# Side-chain requirements of a minibinder against an SCP-2 family protein

The target is an SCP-2 sterol transfer family protein from Actinomycetes, or possibly one domain of it. Its binding site combines helical surfaces, the edge of a sheet and a flexible-looking tail rich in glycine and alanine. The binder is a 64-residue helical miniprotein. Every structure and binding effect described here is predicted by computation rather than measured.

Target sequence: MTAIDDFFADLERRGHEPMLRRLSATVRWDILDGDRTEHRLVRIDHGDLRVAVSDEPADCVIIAERAVCDDVVSGRTSALAALLRGAAAIDGDFELMVLAQRLFPRTSGGSAGRAVAAAGGPPS

Starting binder sequence: PPDFRENLSSAERLFYAVLRFVADVVNAGLDPRDQSRAVEAFAARYRTRRDRELAARLARLILN

The two are predicted to dock like this:
């Protein structure tokens, strides 16, 4: 039982996210854990949230090792920063990924843009 | 640990370019009007209307 498991339990208890009230979509997390992959499907229906253990196709799939998932949901890193450094992958709808990160706690520094800037280093 | 940046599709390359662009804009300290102009200039690099619109939408979503 790690932070990502608590995150999904909290989503189910919360049941609704007002910032996503105009969104109906599915996001699947593929959590790499040694030789196993866990599949957690988040269904968003006009901001209403349900979580299932399911490997069904989704509009967006986020792929990362468990430790990275734990860092994201605990706010130690942003999902977009993890993507930029190659620690996570996205399959499907990238705009949905950016919108869905609103389900995560904010990192230090507040905004998604600032988190990406910190991870990206100096301008090239 | 795996590095997922190998063998990117063209769509994935667009997304990573947007992330890098956002990082550069934020690190440069541009005000919102200059950011908007930079987004339009960045998006213009893409040949299709679909890719230009996608790049601009993604950049604006992340900067917000």
């Amino acid at each position: 039982m790690t932070a990502i498991d608590d995150f999904f339990a909290d989503l189910e208890r919360r049941g609704h996210e007002p910032m996503l009230r105009r969104l109906s979509a599915t996001v699947r997390w593929d959590i790499l854990d040694g030789d196993r992959t866990e599949h957690r499907l988040v269904r968003i229906d006009h901001g209403d949230l349900r979580v299932a253990v399911s490997d069904e196709p989704a509009d967006c799939v986020i792929i990362a090792e468990r430790a990275v998932c734990d860092d994201v949901v605990s706010g130690r890193t942003s999902a977009l920063a993890a993507l930029l450094r190659g620690a996570a992958a996205i399959d499907g709808d990238f705009e949905l990924m950016v919108l869905a990160q609103r389900l995560f706690p904010r990192t230090s520094g507040g905004s998604a843009g600032r988190a990406v800037a910190a991870a990206g280093g100096p301008p090239s | 640990p795996p590095d997922f940046r190998e063998n990117l599709s063209s769509a994935e390359r667009l997304f990573y370019a947007v992330l890098r662009f956002v990082a550069d804009v934020v690190n440069a300290g541009l005000d919102p009007r200059d950011q908007s102009r930079a987004v339009e200039a960045f998006a213009a690099r893409y040949r299709t209307r679909r890719d230009r619109e996608l790049a601009a939408r993604l950049a604006r979503l992340i900067l917000n």

Mutations always refer to the binder. Each mutant is built from, and compared with, the current lead, which is initially the starting design.

## The N-terminal loop and helices 1 and 3

P2R+E12L+L61F is predicted to compromise binding severely. In the lead, binder Pro2 in the N-terminal loop rests against target Glu65, Glu12 in helix 1 grazes target Ile90 and Phe94, and Leu61 in helix 3 meets target Val98 and Leu99. The mutant cannot be placed reliably, so its contacts are unknown and no single mutation can be blamed.

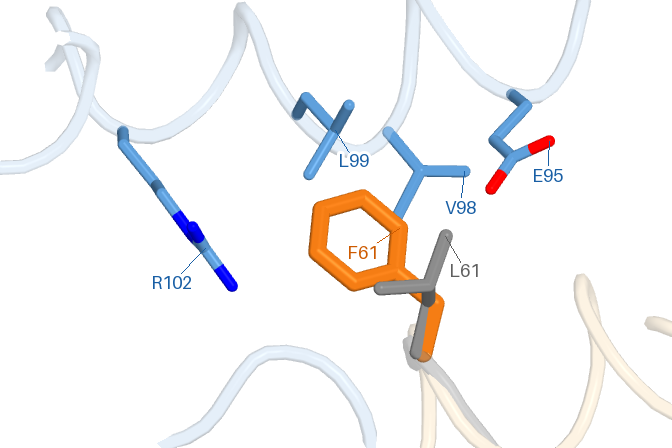
L61F is overlaid on the earlier pose near target Val98 and Leu99, with the old side chain gray, the new one orange and target residues blue. The close-ups each come from a single predicted structure, whose polar contacts are dashed; a bond that most other predictions lack is treated as absent in the text.

The binder with F4L is expected to bind less avidly than the current lead. Binder Phe4 lies across target Ile63 and the stretch from Gly86 to Ala89, forming a backbone hydrogen bond with Gly86. Leucine gives no dependable pose. A flat ring probably covers these small residues better than a branched side chain does.

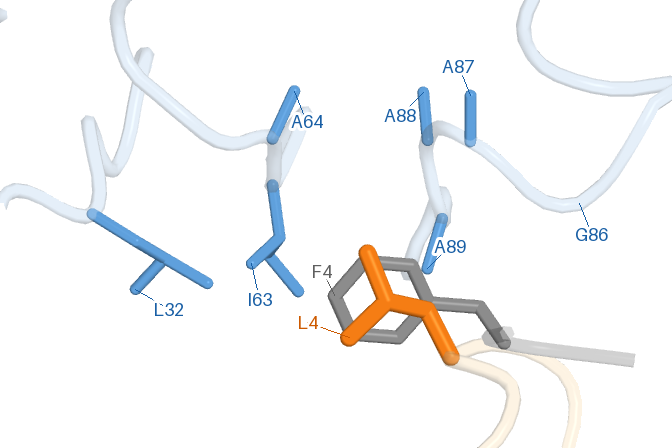
F4L is shown beside target Ile63 and Gly86 to Ala89.

The computed affinity of A11F+L19Y+N27K is far lower than the lead's. All three positions lie in helix 1: Ala11 touches target Phe94, Leu19 nestles among target Leu80, Leu83, Leu84 and Val116, and Asn27 hydrogen-bonds to the target's tail. Each side chain grows, so crowding is plausible, but the uncertain structure cannot show where.

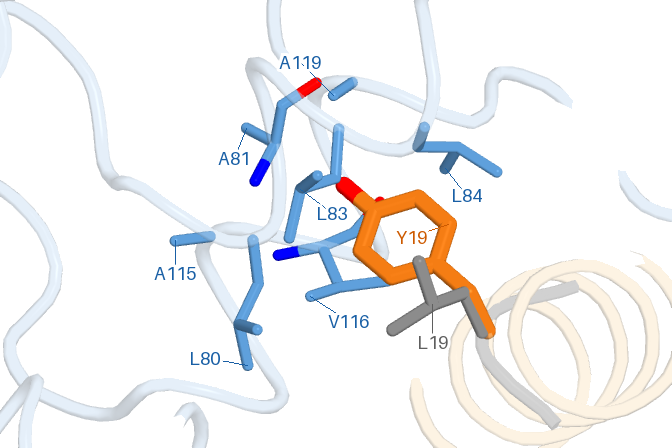
L19Y is overlaid on the earlier pose among target Leu80, Leu83, Leu84 and Val116.

For predicted binding, L61Y is detrimental. Binder Leu61 offers a compact aliphatic surface to target Val98 and Leu99, whereas the tyrosine mutant has no well-defined placement. A rigid ring may fit this patch poorly, which would also be consistent with the earlier mutant containing Phe61.

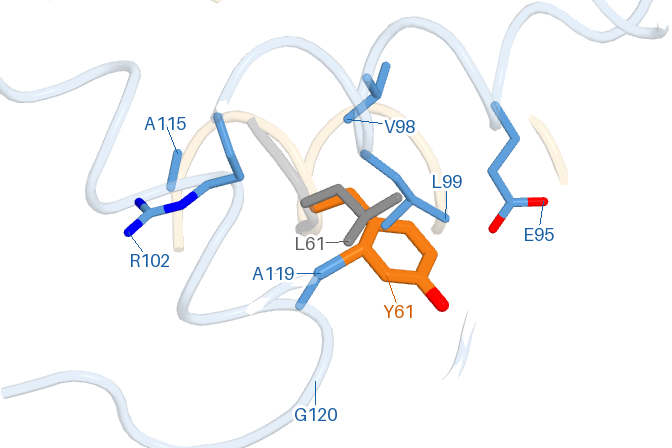
L61Y is shown near target Val98, Leu99 and Arg102.

## Helix 1 and the target's tail

On the modelling evidence, N27V is a loss for binding. Binder Asn27 hydrogen-bonds to the backbone of target Ala117 and Gly121 and lies against Pro123. The mutant's pose is unresolved, but a valine side chain cannot form hydrogen bonds, suggesting that the amide helps hold the tail.

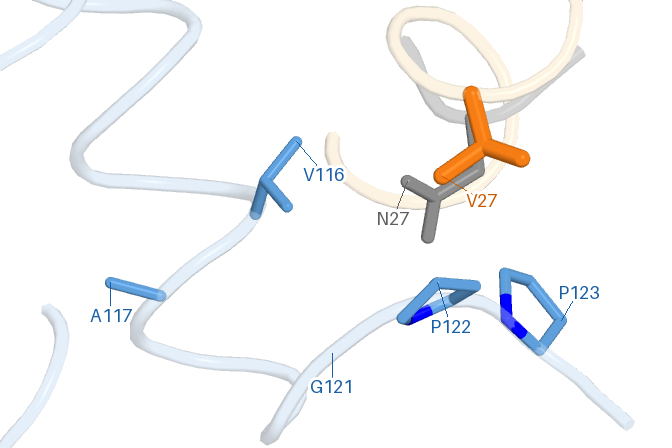
N27V is shown beside target Ala117, Gly121 and Pro123.

A11I+V22T+N27W appears, in the predictions, to weaken binding greatly. It enlarges the binder residue facing target Phe94, adds polarity where Val22 skims target Gly113, and again removes the Asn27 amide. No trustworthy complex emerges. Losing the amide may contribute, although the other mutations are not tested separately.

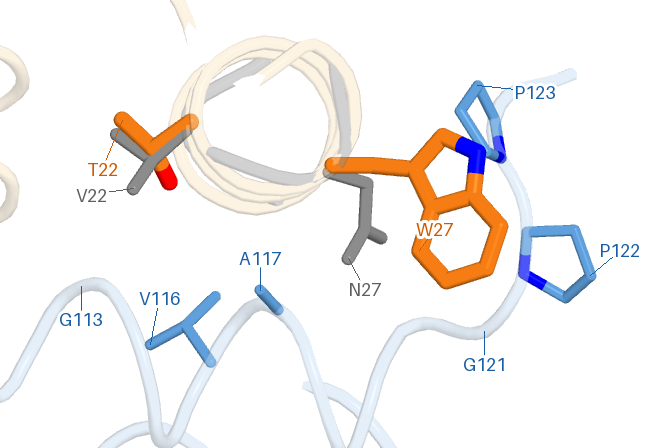
N27W and V22T are overlaid on the earlier pose near target Gly113, Ala117 and Pro123.

The binder with R5K+A23K+V26D is predicted to bind far less avidly than the current lead. Arg5, in the N-terminal loop, hydrogen-bonds to the backbone of target Leu84 and Arg85. Binder Ala23 meets target Val116, and Val26 covers target Gly113, Arg114 and Ala117. The mutant's geometry is uncertain, but lysine lacks arginine's branched array of hydrogen donors, and charges may be costly at the two close nonpolar contacts.

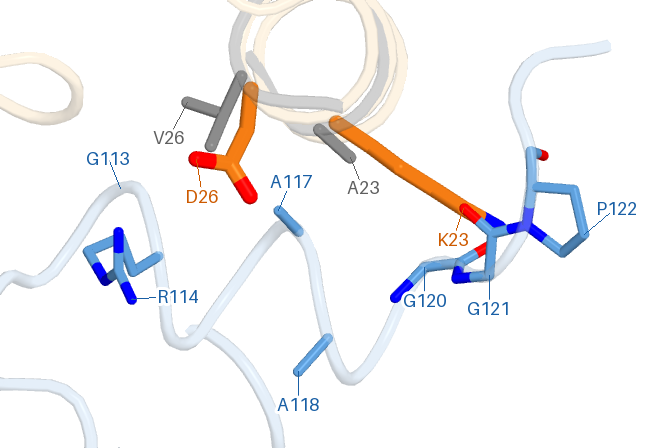
V26D and A23K are overlaid on the earlier pose near target Gly113, Arg114 and Ala117.

## Around the target's Ile90 and Phe94

The modelled affinity of E12Q is much higher, and this mutant becomes the current lead. Binder Glu12 only brushes target Ile90 and Phe94, whereas Gln12 hydrogen-bonds to the Ile90 backbone. An amide can donate a hydrogen bond, which a charged carboxylate cannot. The likely benefit is this new bond, perhaps helped by removing a negative charge near target Asp91.

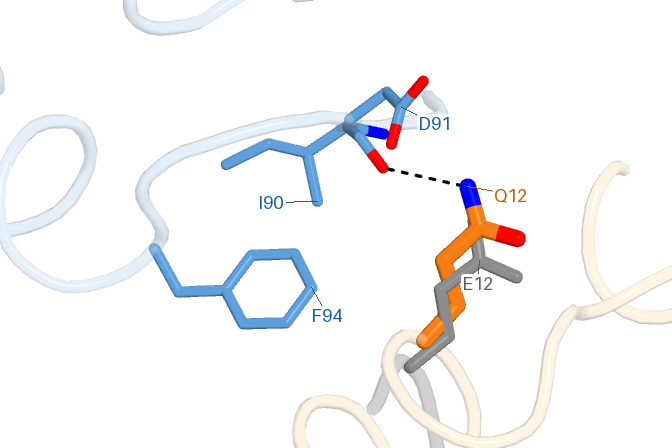
E12Q is shown beside target Ile90, Asp91 and Phe94.

For computed binding, F4I+R5A+L61F is highly detrimental. It removes the binder's ring over target Gly86 to Ala89 and the arginine that bonds to the Leu84 and Arg85 backbone, while placing a ring at the contact with target Glu95, Val98 and Leu99. No reliable pose results. This agrees with the single mutants at positions 4 and 61, without isolating Arg5.

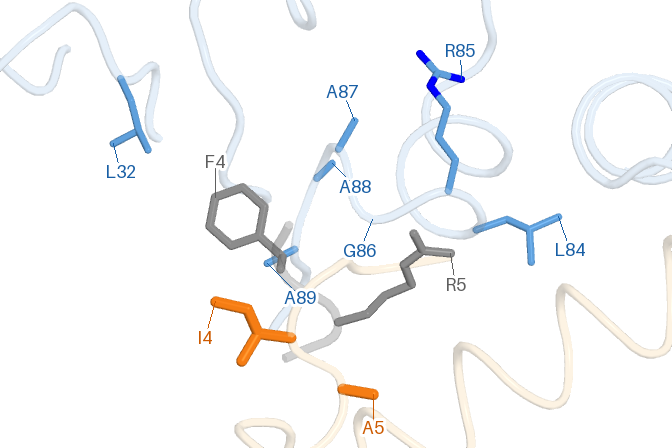
F4I and R5A are overlaid on the earlier pose along target Leu84 to Ala89.

As modelled, V22D+L54Y+L58F is a large loss for binding. In helix 3, binder Leu58 contacts target Phe94 and Glu95, and Leu54 just reaches Glu95; Val22 in helix 1 lies at the margin near target Gly113. The added rings or the new charge could disturb either the interface or the binder's own fold, and the poorly defined complex does not distinguish these possibilities.

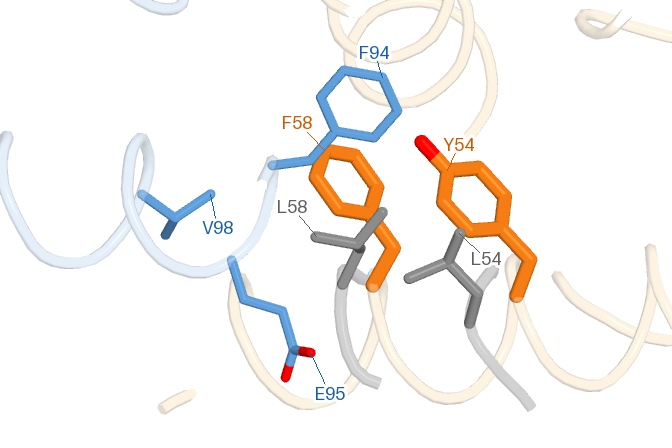
L58F and L54Y are overlaid on the earlier pose near target Phe94, Glu95 and Val98.

## Helix 2 and the central face of helix 1

According to the calculations, D34G appears neutral for binding, and it is not retained. Neither aspartate nor glycine at this helix 2 position makes a persistent target contact, which probably explains the indifference.

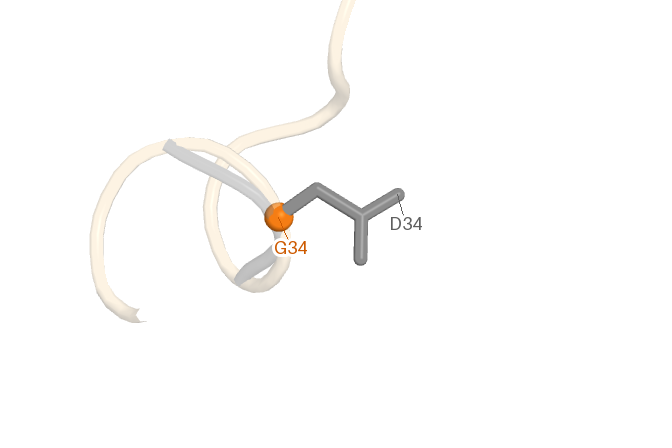
D34G is shown with no target residue close enough to draw.

The binder with A11P+Y16Q+S36A is expected to bind more avidly and becomes the current lead, keeping Gln12. Binder Tyr16 rests on target Leu84; Gln16 preserves that contact and adds a hydrogen bond to the backbone of target Leu83. Pro11 touches target Phe94 as alanine did, and position 36 in helix 2 has no lasting contact before or after. The new bond is an attractive explanation, but the mutations are not separated.

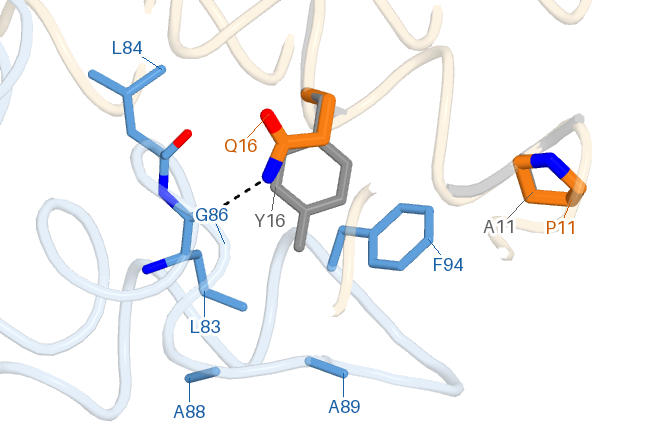
Y16Q and A11P are shown near target Leu83, Leu84 and Phe94.

The predicted affinity of L19F is far lower than the lead's. Binder Leu19 fits among target Leu80, Leu83, Leu84 and Val116, and with phenylalanine the binder has no convincing placement. Because both residues are hydrophobic, size or shape is the likely problem, as it may have been with Tyr19.

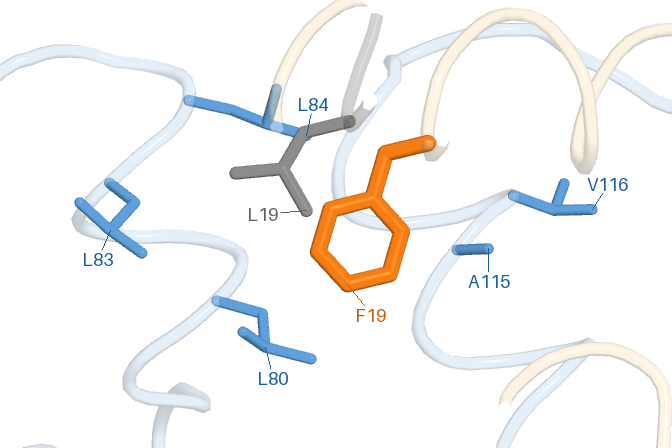
L19F is shown among target Leu80, Leu83, Leu84 and Val116.

For modelled binding, S9T+F21L+R33E is roughly neutral, and the lead stands. These positions, in the N-terminal loop, helix 1 and helix 2 respectively, make no sustained target contact in either design. Elsewhere, binder Val22 gains a contact with target Val116 while Val26 loses one with Gly113, with no evident net effect.

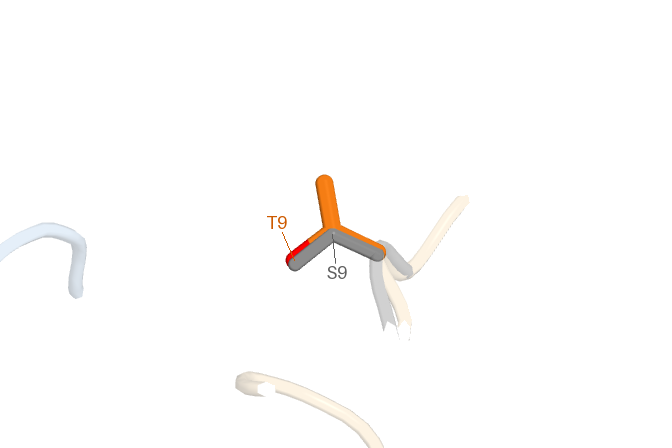
S9T is shown with no target residue within drawing range.

## The loop contact and the hydrophobic core of the interface

By prediction, F4Y+L58V+N64Q is a gain for binding, and all three mutations join the current lead. Binder Tyr4 keeps the ring over target Gly86 to Ala89 and the backbone bond to Gly86, but no longer meets Ile63. Val58 retains target Glu95 and gives up Phe94, which binder Leu14 and Leu54 now contact. The terminal Gln64 lightly touches target Arg102, whereas Asn64 had no stable partner.

Binder Pro2, Pro11 and Gln16 also lose their packing against target Glu65, Phe94 and Leu84, respectively. Rearrangement around Phe94 may help, but the contacts do not clearly explain the gain.

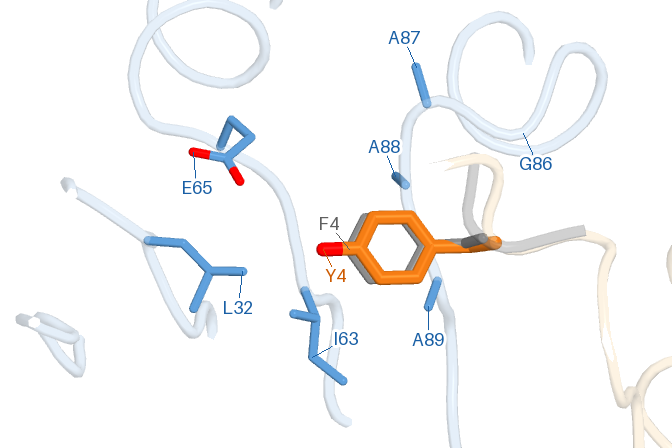
F4Y is shown near target Ile63, Glu65 and Gly86 to Ala89.

L19F, introduced into this new lead, again appears in the calculations to compromise binding severely. Binder Leu19 here contacts target Leu80, Leu83 and Leu84, and the phenylalanine mutant cannot be positioned with confidence. The same result in two backgrounds strengthens the inference that this pocket suits leucine better than a ring.

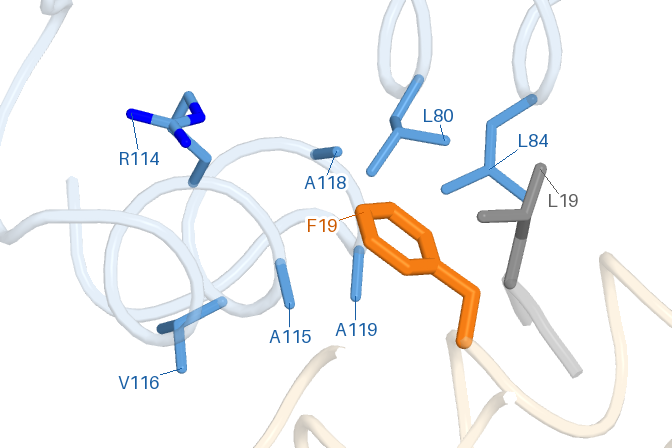
L19F is shown near target Leu80, Leu84 and Val116.

The binder with Q16Y+V58L+I62T is predicted to bind far less avidly than the current lead. Tyr16 trades the hydrogen bond to target Leu83 for one to the Ala88 backbone and lies against Leu83 and Leu84, while Leu58 regains target Phe94. In helix 3, Thr62 keeps the Ala112 contact and Gly113 backbone bond of Ile62 but loses target Leu80 and Val98. Binder Leu19 and Arg20 also lose packing against target Leu83 and Gly120. Reduced hydrophobic cover at position 62 is a plausible cause, although the two reversions may contribute.

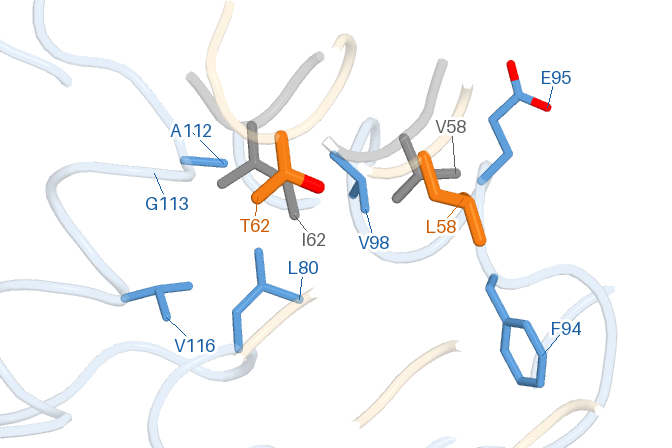
I62T and V58L are shown near target Leu80, Phe94, Val98 and Ala112.

The computed affinity of L14W+F15L+Q16I, a run of mutations in helix 1, is much lower than the lead's. Trp14 keeps the contact of Leu14 with target Phe94. Leu15 still meets target Ile90 and Phe94 but, unlike Phe15, falls short of Val98. Ile16 cannot reproduce the glutamine's bond to target Leu83 and only skims Leu83 and Leu84. Binder Ser9 and Gln12 gain bonds to the target's Ile90 and Ala88 backbone, while Arg5 loses its bond to Leu84. The new peripheral bonds apparently do not compensate for a looser centre.

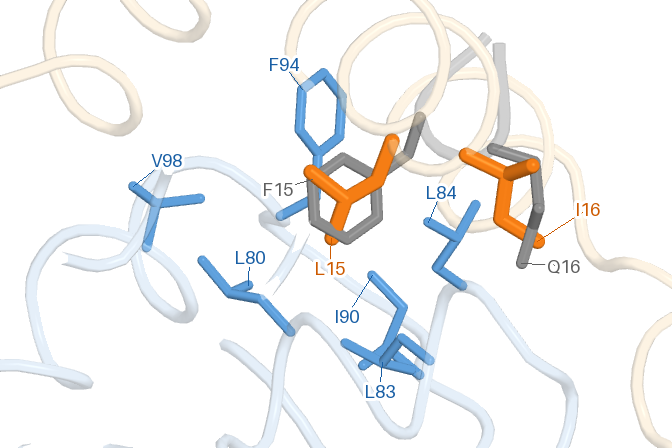
F15L and Q16I are shown near target Leu83, Ile90, Phe94 and Val98.

For predicted binding, A23R+V26T+V58M is detrimental, and it is not adopted. Binder Arg23 exchanges alanine's contact with target Val116 for Leu84, Ala117 and Gly120, while the neighbouring Arg20 loses both its hydrogen bond and its packing with Gly120. Thr26 keeps valine's partners, and Met58 extends beyond target Glu95 to Phe94 and Val98. The long Arg23 may displace Arg20, though this is not isolated. Wider contact at the mutated positions does not ensure a better prediction.

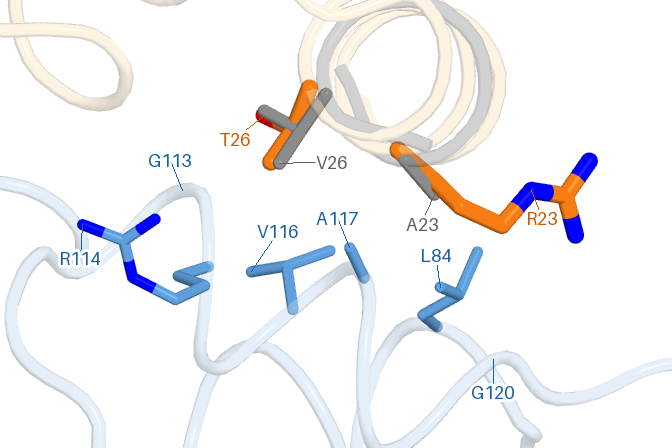
V26T and A23R are shown near target Gly113, Val116, Ala117 and Gly120.

## What the target asks of a binder

The best design carries F4Y+A11P+E12Q+Y16Q+S36A+L58V+N64Q. It has a confidently modelled interface and is predicted to bind far better than the starting design.

Final binder sequence: PPDYRENLSSPQRLFQAVLRFVADVVNAGLDPRDQARAVEAFAARYRTRRDRELAARVARLILQ

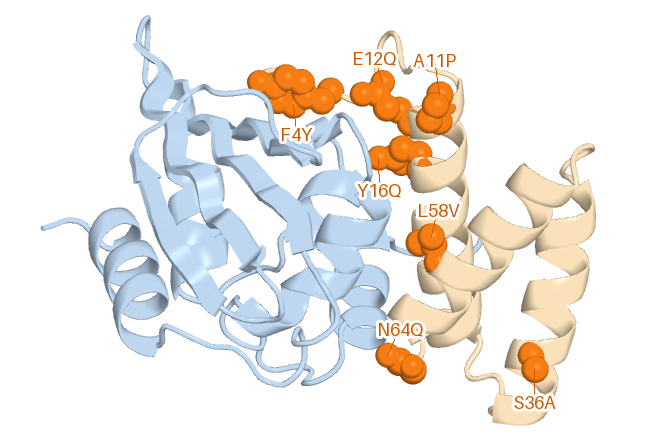
The final complex is shown with the target pale blue, the binder pale orange and side chains that differ from the start as orange spheres.

The predictions favor a closely fitted hydrophobic centre. Single mutants support leucine at binder position 19, against target Leu80, Leu83 and Leu84, and at position 61, against Val98 and Leu99. An aromatic ring is preferred at position 4, over target Gly86 to Ala89. Combined mutants suggest, less firmly, keeping Phe15 and Ile62 large enough to reach target Val98, and keeping Ala23 and Val26 small and nonpolar.

Around this centre, the predictions favor side chains that hydrogen-bond to the target's backbone. The clearest cases are binder Gln12 with target Ile90, and binder Asn27 with target Ala117 and Gly121. Binder Gln16, Arg5 and Arg20 play similar roles on weaker evidence, and Arg57 provides a salt bridge to target Glu95 that is never tested by mutation.

The modelled results argue against rings at positions 19 and 61, aliphatic residues at position 4, a carboxylate at position 12 and loss of the amide at position 27. The tested changes at positions 9, 21, 33 and 34, which lack steady target contact, make little predicted difference.